The surface this nanobody covers is a largely helical face of a TPR repeat protein from Acidobacteriota. Acidic side chains lie among exposed tyrosines and small hydrophobic residues, and further along the chain a histidine, an arginine and a leucine extend the patch.

The target sequence: MSEARQLAEDHYYAALDLYADGNAEGAIAKYREAVEADATFVDALHGLARVYQDLSRFDEAIATAKRIAEVDPDDVLAHTSLSILYQKKGMIPEAEEESNRARILGWKQQLKQGKQ

The starting nanobody: EVQLLESGGGEVQPGGSLRLSCAASGFTFSDYFMSWYRQAPGKQREWVSTIKNPRYTRYAESVKGRFTISRDNAKNTLYLQMSSLRAEDTAVYYCAKYQGIFYGGGGEPDSWGQGTLVTVKP

A model of the two together, with the target as the first chain:
Amino acid sequence: MSEARQLAEDHYYAALDLYADGNAEGAIAKYREAVEADATFVDALHGLARVYQDLSRFDEAIATAKRIAEVDPDDVLAHTSLSILYQKKGMIPEAEEESNRARILGWKQQLKQGKQ
Amino acid sequence: EVQLLESGGGEVQPGGSLRLSCAASGFTFSDYFMSWYRQAPGKQREWVSTIKNPRYTRYAESVKGRFTISRDNAKNTLYLQMSSLRAEDTAVYYCAKYQGIFYGGGGEPDSWGQGTLVTVKP
Repeated sequence: MSEARQLAEDHYYAALDLYADGNAEGAIAKYREAVEADATFVDALHGLARVYQDLSRFDEAIATAKRIAEVDPDDVLAHTSLSILYQKKGMIPEAEEESNRARILGWKQQLKQGKQ
Repeated sequence: EVQLLESGGGEVQPGGSLRLSCAASGFTFSDYFMSWYRQAPGKQREWVSTIKNPRYTRYAESVKGRFTISRDNAKNTLYLQMSSLRAEDTAVYYCAKYQGIFYGGGGEPDSWGQGTLVTVKP
């Protein structure tokens, strides 16, 4: 495990603790530090997007979820998150597009794992 | 349907030990943060411990150093090893699953077991 990834994980675990203790802004700061240490650490991006969503900071949640899809275009949860977020903003065509993409990606991943 | 079934409760003397188990079914167990809560007579249910994986566990201050949470994802089972038990640990202990697959999303667990009673004699 690289030194950068280890640092990112330490920040990620700190963010989890802060959010569990009700400190959402502290959690955001630590999630951002995790991403700064390793921009490919999608667990931290998922956590960050979720805190933004819980706070109804939808534009920031959307931007974060899009970064997940840039890091891993096959990340099903990124598209599921985008669909929910677009629905909350009343952007129904965009929400439906993301929902369809998540469905397609989920099916493709089942085929790659050898599932019927 | 989600099912959580606790076992392992009983009566113990102060300073004793018990191991609680929670059998889980109806969801992809390894994807979820899992927790133990407890409810003493006349009190509100309180959080005890949470686990995602071996590198992420949390404990209420009142149980740190005495309780150990663990899970076996191959057996879909959550555990709580309790030691150095005290009278204030007397409670019904509940296994809980959080909403979604991320800890902290939604605030409260969305599924609960029926509970198992732990009684620590005075």

Residues are numbered sequentially along each chain, with no antibody scheme. Every structure and outcome here is computed, and none has been checked by experiment.

At the start, the binder's CDR2 meets the acidic stretch: Arg55 forms salt bridges with target Glu9 and Asp10, Arg58 does so with target Asp17 and Asp21, and Tyr56 lies against target Tyr13, Leu16 and Asp17. Phe33 of CDR1 rests on target Leu16. In CDR3, Phe102 touches target His46 and Leu77, and Tyr103 touches target Ala20.

## G106Y with G107D

What is the verdict on G106Y and G107D together? Beneficial, by prediction. Both CDR3 glycines offer the target little or no contact. In their place, Tyr106 packs against target Tyr19 and Asp107 forms a salt bridge with target Arg50, while binder Arg58 leaves target Ala20. Either swap could account for the gain. This mutant becomes the current lead.

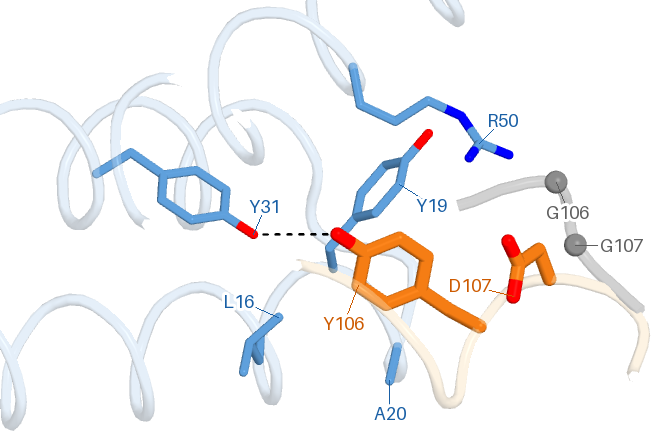
G106Y and G107D near target Tyr19 and Arg50, with the old binder laid onto the new pose, old residues in gray, new in orange and the target's in blue. Dashes in these pictures mark polar contacts in a single prediction; the text counts only contacts that most of the models share.

## F33Y

Is the F33Y mutant a stronger binder than the current lead? No, it is predicted to be far weaker. Phe33 in CDR1 sits on target Leu16, and with tyrosine there the nanobody has no reliable placement. The added hydroxyl may be crowded, or buried without a partner. Phenylalanine stays.

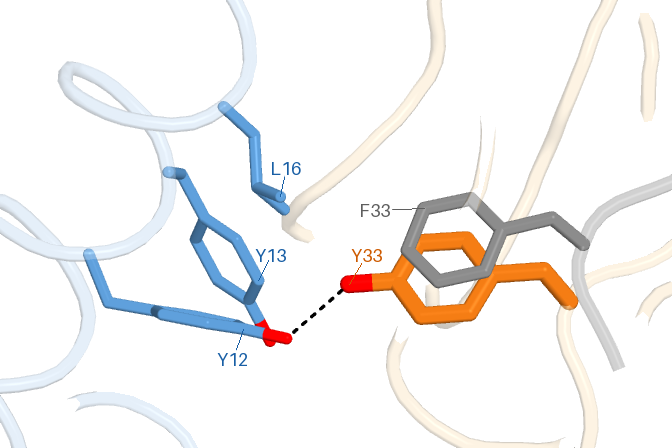
F33Y beside target Tyr12, Tyr13 and Leu16.

## R58I

True or false: would R58I outperform the current lead? False, it is expected to fall far short. Arg58 in CDR2 pairs its positive charge with target Asp17 and Asp21. Isoleucine is short, branched and unable to form salt bridges, which probably explains why no convincing complex emerges.

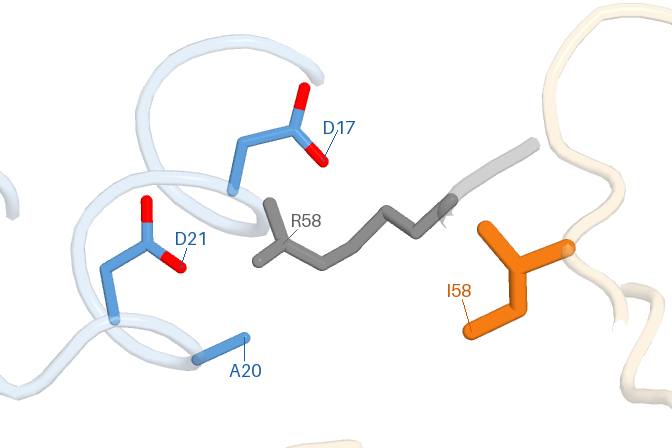
R58I beside target Asp17, Ala20 and Asp21.

## R58H

Does binding survive R58H intact? No, modelled binding weakens sharply. His58 manages a hydrogen bond to target Asp17, but the salt bridges are gone, and binder Phe102 comes off target His46 and Leu77. A shorter, mostly neutral side chain seems a poor substitute for arginine even when it is polar, so Arg58 remains.

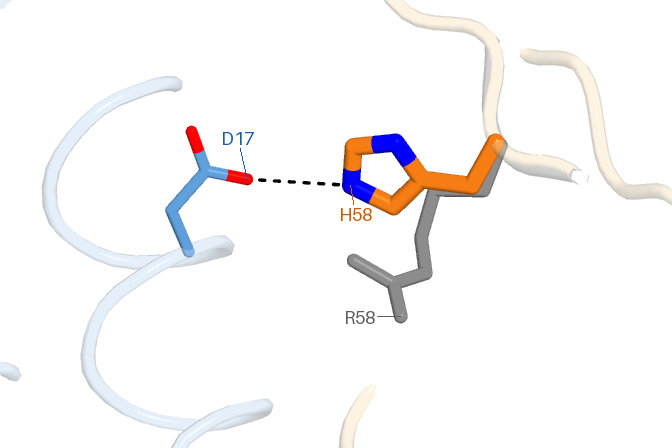
R58H and target Asp17, with the old binder laid onto the new pose.

## Y106W with D107Y

If we make Y106W and D107Y, do we lose affinity? Yes, predicted affinity falls. In CDR3, Trp106 keeps the contact with target Tyr19. Tyr107 gives up the salt bridge to target Arg50, instead packing against Tyr19 and Arg50 and hydrogen bonding to Arg50 and Asp54 on the target. More contact need not mean a better fit. The added bulk or the lost charge could be responsible, and neither swap is kept.

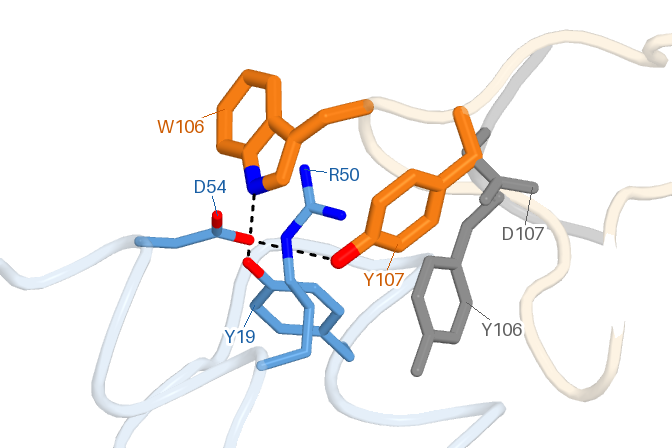
Y106W and D107Y near target Tyr19, Arg50 and Asp54, with the old binder laid onto the new pose.

## F102Y

Does the F102Y mutant gain or lose affinity? It is predicted to gain. Either CDR3 ring packs against target Asp43, His46 and Leu77, with a backbone hydrogen bond to target Tyr12. Elsewhere, binder Arg58 returns to target Ala20. The hydroxyl may suit these partly polar surroundings, though the ring's unchanged contacts do not explain the gain. Tyr102 joins the current lead.

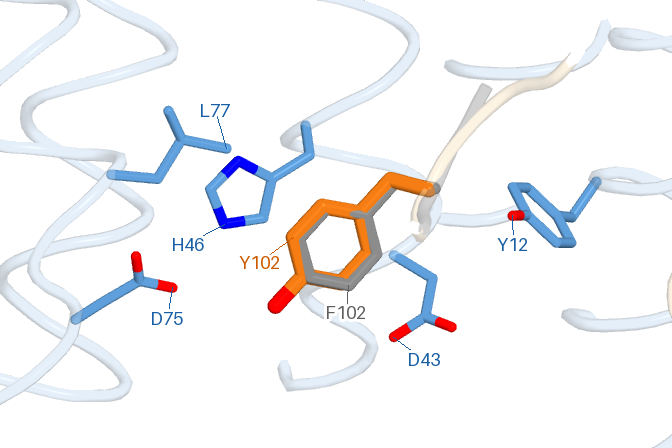
F102Y among target Tyr12, Asp43, His46, Asp75 and Leu77.

## Y103F

And the verdict on Y103F? Neutral, as computed. Tyr103 in CDR3 now leans on target Arg50 and hydrogen bonds to it. Phenylalanine loses that bond but spreads over target His46, Gly47, Arg50 and Leu77, while binder Arg58 loses target Ala20 and its bridge to Asp21. The changes apparently cancel, and the current lead keeps tyrosine.

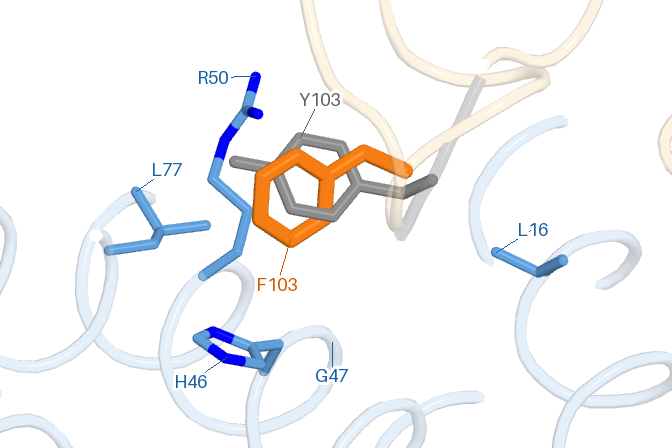
Y103F among target His46, Gly47, Arg50 and Leu77.

## Y102R

Does Y102R make a stronger binder than the current lead? No, a much weaker one in the prediction. Of the tyrosine's target partners, Tyr12, Asp43, His46 and Leu77, arginine retains only His46, and binder Tyr103 stops packing against target Arg50. A flexible, charged chain probably cannot reproduce the ring's flat surface, even with an aspartate nearby.

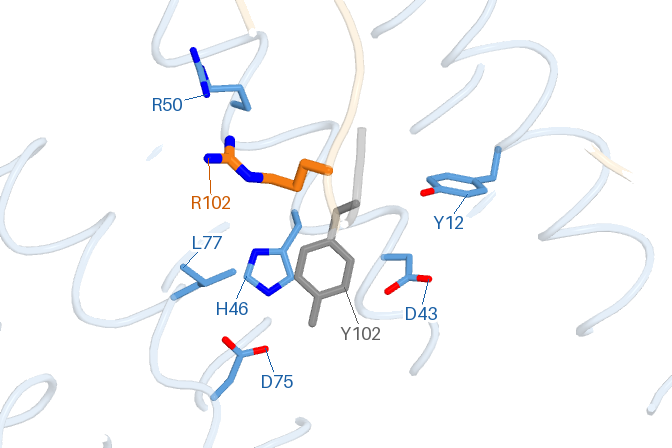
Y102R near target Tyr12, Asp43, His46, Arg50 and Leu77.

## Y103A

True or false: would Y103A beat the current lead? False, it is predicted to underperform. Alanine loses both the packing and the hydrogen bond with target Arg50 and finds no lasting replacement. Binder Arg58 also shifts its packing from target Ala20 to Asp17. Since phenylalanine is tolerated here, the ring appears to matter more than the hydroxyl.

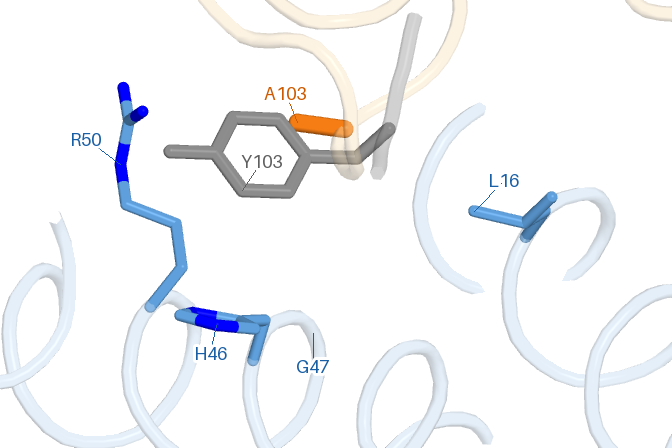
Y103A near target Leu16, His46, Gly47 and Arg50.

## G100Y

Does binding come through G100Y intact? Yes, and it is predicted to improve. Gly100 in CDR3 has no stable contact with the target, whereas tyrosine reaches target Leu77, which binder Tyr102 also touches. Covering more of that hydrophobic side chain is a plausible benefit, and replacing glycine may also steady the loop. This mutant is now the current lead.

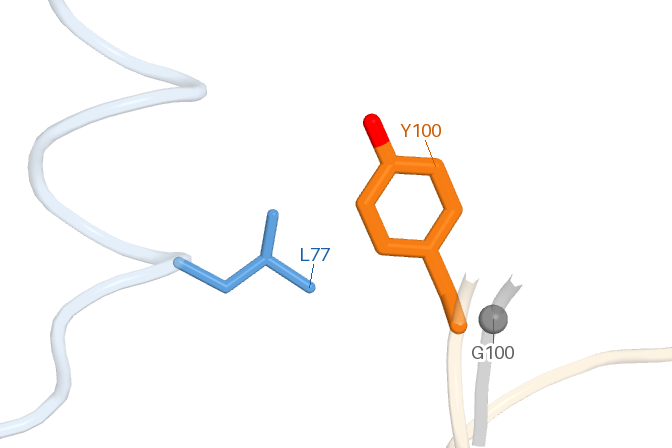
G100Y beside target Leu77.

## Y56A

If we make Y56A, do we lose affinity? Yes, computed affinity falls steeply. Tyr56 in CDR2 lays its ring against target Tyr13 and Leu16 and hydrogen bonds to target Asp17. Alanine has neither ring nor hydroxyl, and the mutant finds no dependable pose, suggesting that this tyrosine is an anchor.

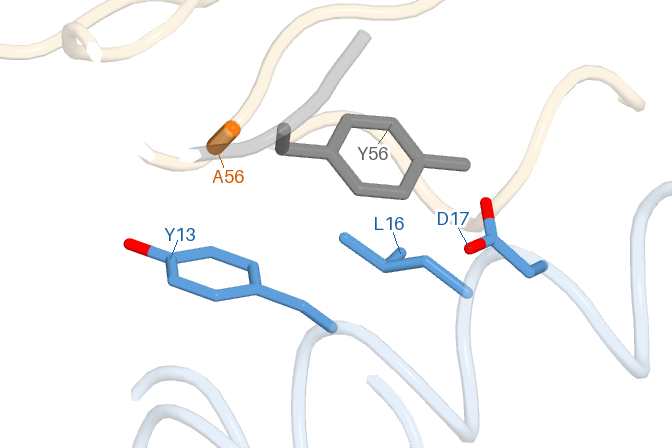
Y56A beside target Tyr13, Leu16 and Asp17.

## Y56R with Y102D

Do Y56R and Y102D together gain or lose affinity? They are predicted to lose a great deal. The swaps remove the CDR2 ring on target Tyr13 and Leu16 and the CDR3 ring on target Asp43, His46 and Leu77, leaving no trustworthy bound arrangement. Asp102 might also repel target Asp43, but the damage cannot be divided between the swaps.

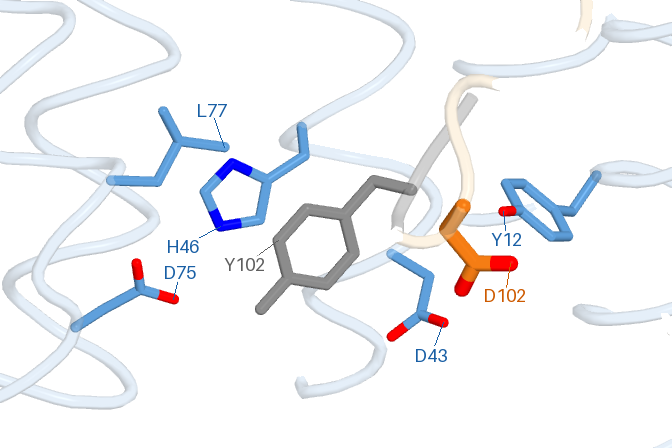
Y102D near target Asp43, His46 and Leu77, with the mutant laid onto the earlier design's pose.

## Y102Q

What verdict does Y102Q receive? Strongly detrimental, by prediction. Glutamine preserves the backbone hydrogen bond to target Tyr12 and the packing against target Asp43 and His46, but loses Leu77. Arginine misses that same leucine, which suggests that this position needs a ring broad enough to span the polar and hydrophobic parts of the patch. Tyr102 stays.

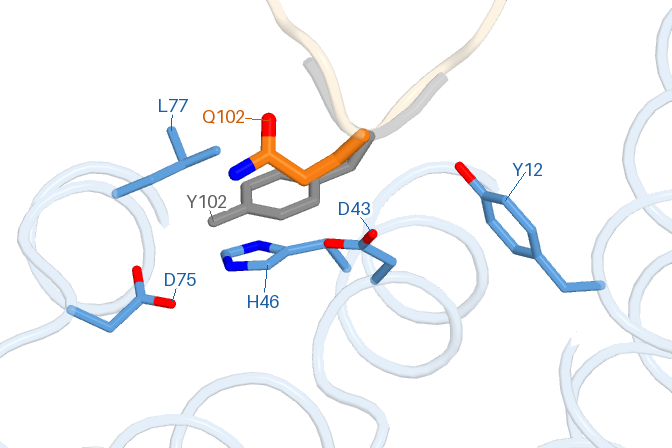
Y102Q among target Tyr12, Asp43, His46 and Leu77.

## Y106L

Is the Y106L mutant a stronger binder than the current lead? Yes, it is modelled as stronger. By now Tyr106 in CDR3 touches target Leu16, Tyr19, Ala20 and Arg50. Leucine keeps only Tyr19 and Ala20, and binder Asp107 loses its salt bridge to target Arg50. However, binder Phe33 gains target Tyr12, and binder Tyr103 gains target Gly47 and Leu77. The smaller hydrophobic side chain may let those rings settle closer. Leu106 is carried forward.

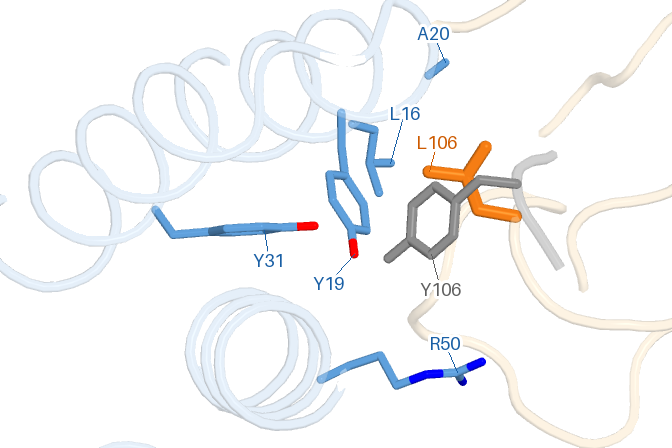
Y106L near target Leu16, Tyr19, Ala20 and Arg50.

## F33L

True or false: would F33L outperform the current lead? False, its predicted binding is far poorer. Phe33 reaches target Tyr12 and Leu16 from CDR1, and leucine holds neither. Binder Tyr56 also loses its hydrogen bond to target Asp17, and a new salt bridge from binder Lys52 to target Asp43 does not compensate. With tyrosine also disfavored, the site seems to want a plain aromatic ring.

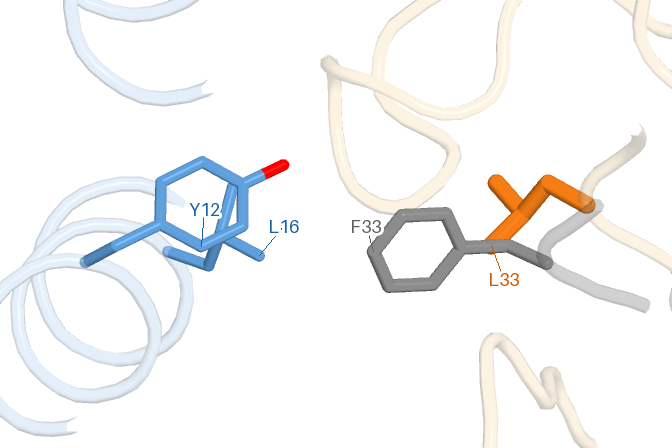
F33L beside target Tyr12 and Leu16.

## N53D

Does binding survive N53D intact? Yes, predicted binding is about the same. Asn53 in CDR2 hydrogen bonds to target Tyr13, and the similarly shaped aspartate does too. Both Asp53 and binder Lys52 now pack against that tyrosine, while binder Tyr56 loses its hydrogen bond to target Asp17. The trade looks even, and the current lead retains Asn53.

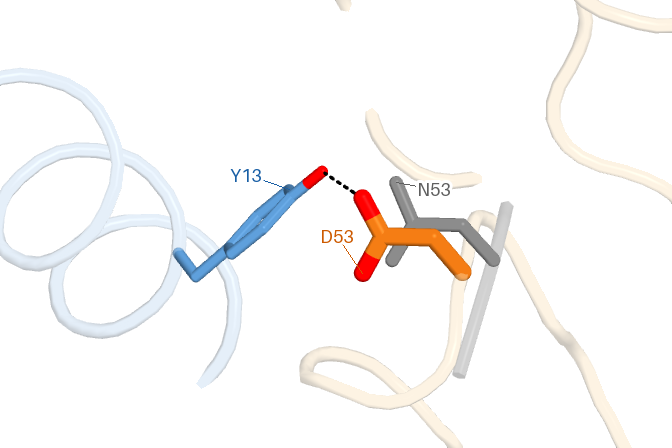
N53D beside target Tyr13.

## Y102F

If we make Y102F, do we lose affinity? Yes, it is expected to fall. Phenylalanine keeps the same contacts with target Tyr12, Asp43, His46 and Leu77, and binder Asp107 even recovers its salt bridge to target Arg50. The contacts again leave the difference unexplained, but the preference for tyrosine now holds in both directions.

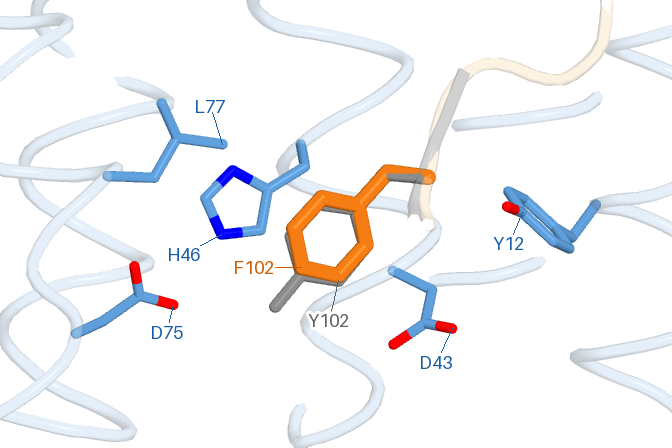
Y102F among target Tyr12, Asp43, His46, Asp75 and Leu77.

## R55H with Y103S

Does the mutant carrying R55H and Y103S gain or lose affinity? It loses heavily in the prediction. In CDR2, His55 gives up arginine's salt bridges to target Glu9 and Asp10 and its packing against Tyr13. In CDR3, Ser103 only grazes target Leu16 and Arg50, where tyrosine covers His46, Gly47, Arg50 and Leu77. Binder Phe33 and Tyr100 also slip off target Tyr12 and Leu77, respectively. Either swap could drive the loss.

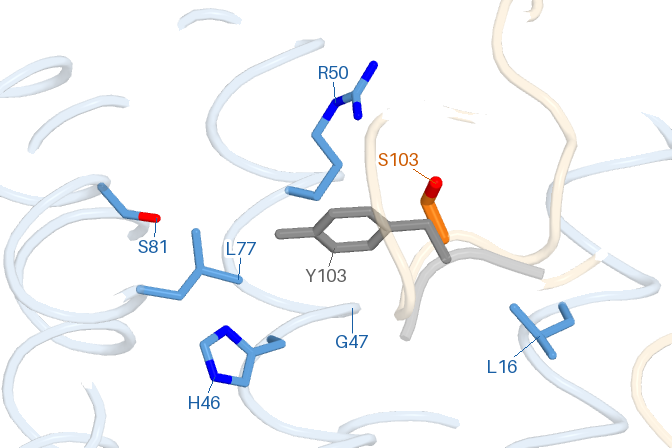
Y103S near target Leu16, His46, Gly47, Arg50 and Leu77.

## R58E with Y102P

What is the verdict on R58E and Y102P together? Severely detrimental, as computed. In the current lead, Arg58 rests on target Ala20 and Tyr102 engages target Tyr12, Asp43, His46 and Leu77. The mutant has no credible docked position. Glutamate may be repelled by target Asp17 and Asp21, while proline removes the aromatic ring and could distort CDR3, though their separate effects are unknown.

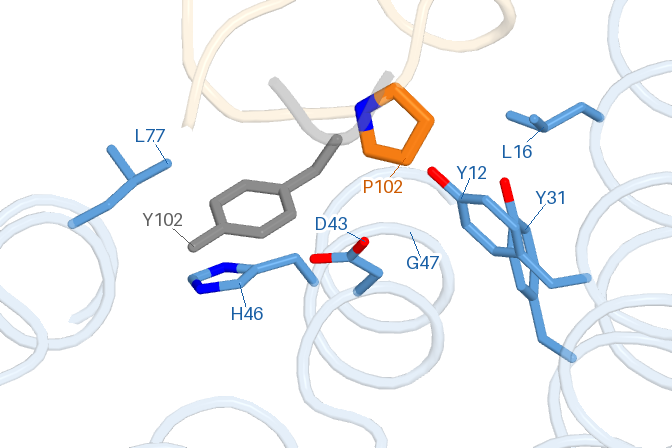
Y102P near target Tyr12, Asp43, His46 and Leu77.

## What this target wants

The best design overall is the Y106L mutant, which differs from the start by G100Y, F102Y, G106L and G107D. It is predicted to bind far better than the start, with a confidently modelled interface.

Its sequence: EVQLLESGGGEVQPGGSLRLSCAASGFTFSDYFMSWYRQAPGKQREWVSTIKNPRYTRYAESVKGRFTISRDNAKNTLYLQMSSLRAEDTAVYYCAKYQYIYYGGLDEPDSWGQGTLVTVKP

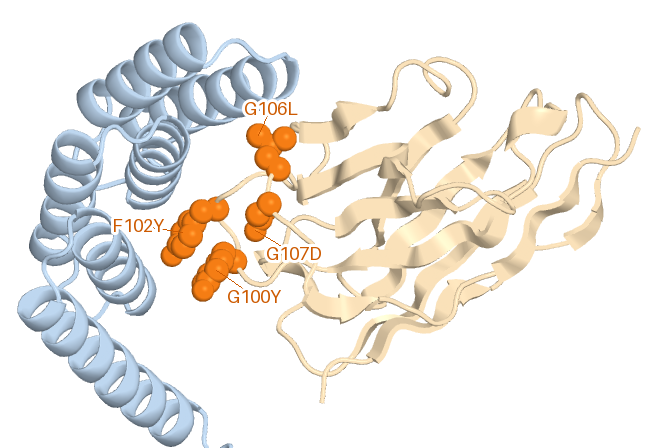
The whole final complex, with the target in pale blue, the binder in pale orange and side chains that differ from the start as orange spheres.

Along the target's acidic stretch, the predictions favor aromatic packing flanked by positive charge. On the binder, that means phenylalanine at 33 for target Tyr12 and Leu16, and tyrosine at 56 for target Tyr13, Leu16 and Asp17. Binder Arg55 pairs with target Glu9 and Asp10, although it is never varied alone. Arginine is also preferred at 58, even though it ends up touching only target Ala20. Position 53 accepts asparagine or aspartate.

In CDR3, the predictions favor rings gathered around target His46 and Leu77: tyrosine at 100 and 102, and tyrosine or phenylalanine at 103. Leucine at 106 suits target Tyr19 and Ala20, while Asp107 is carried along with no demonstrated benefit of its own.

They disfavor replacing the rings at binder positions 33, 56, 102 and 103 with nonaromatic side chains, adding a hydroxyl at 33, or giving up arginine at 58. A new salt bridge or a wider spread of contacts is not enough to justify a swap, since this surface appears to reward how well the binder's rings sit together.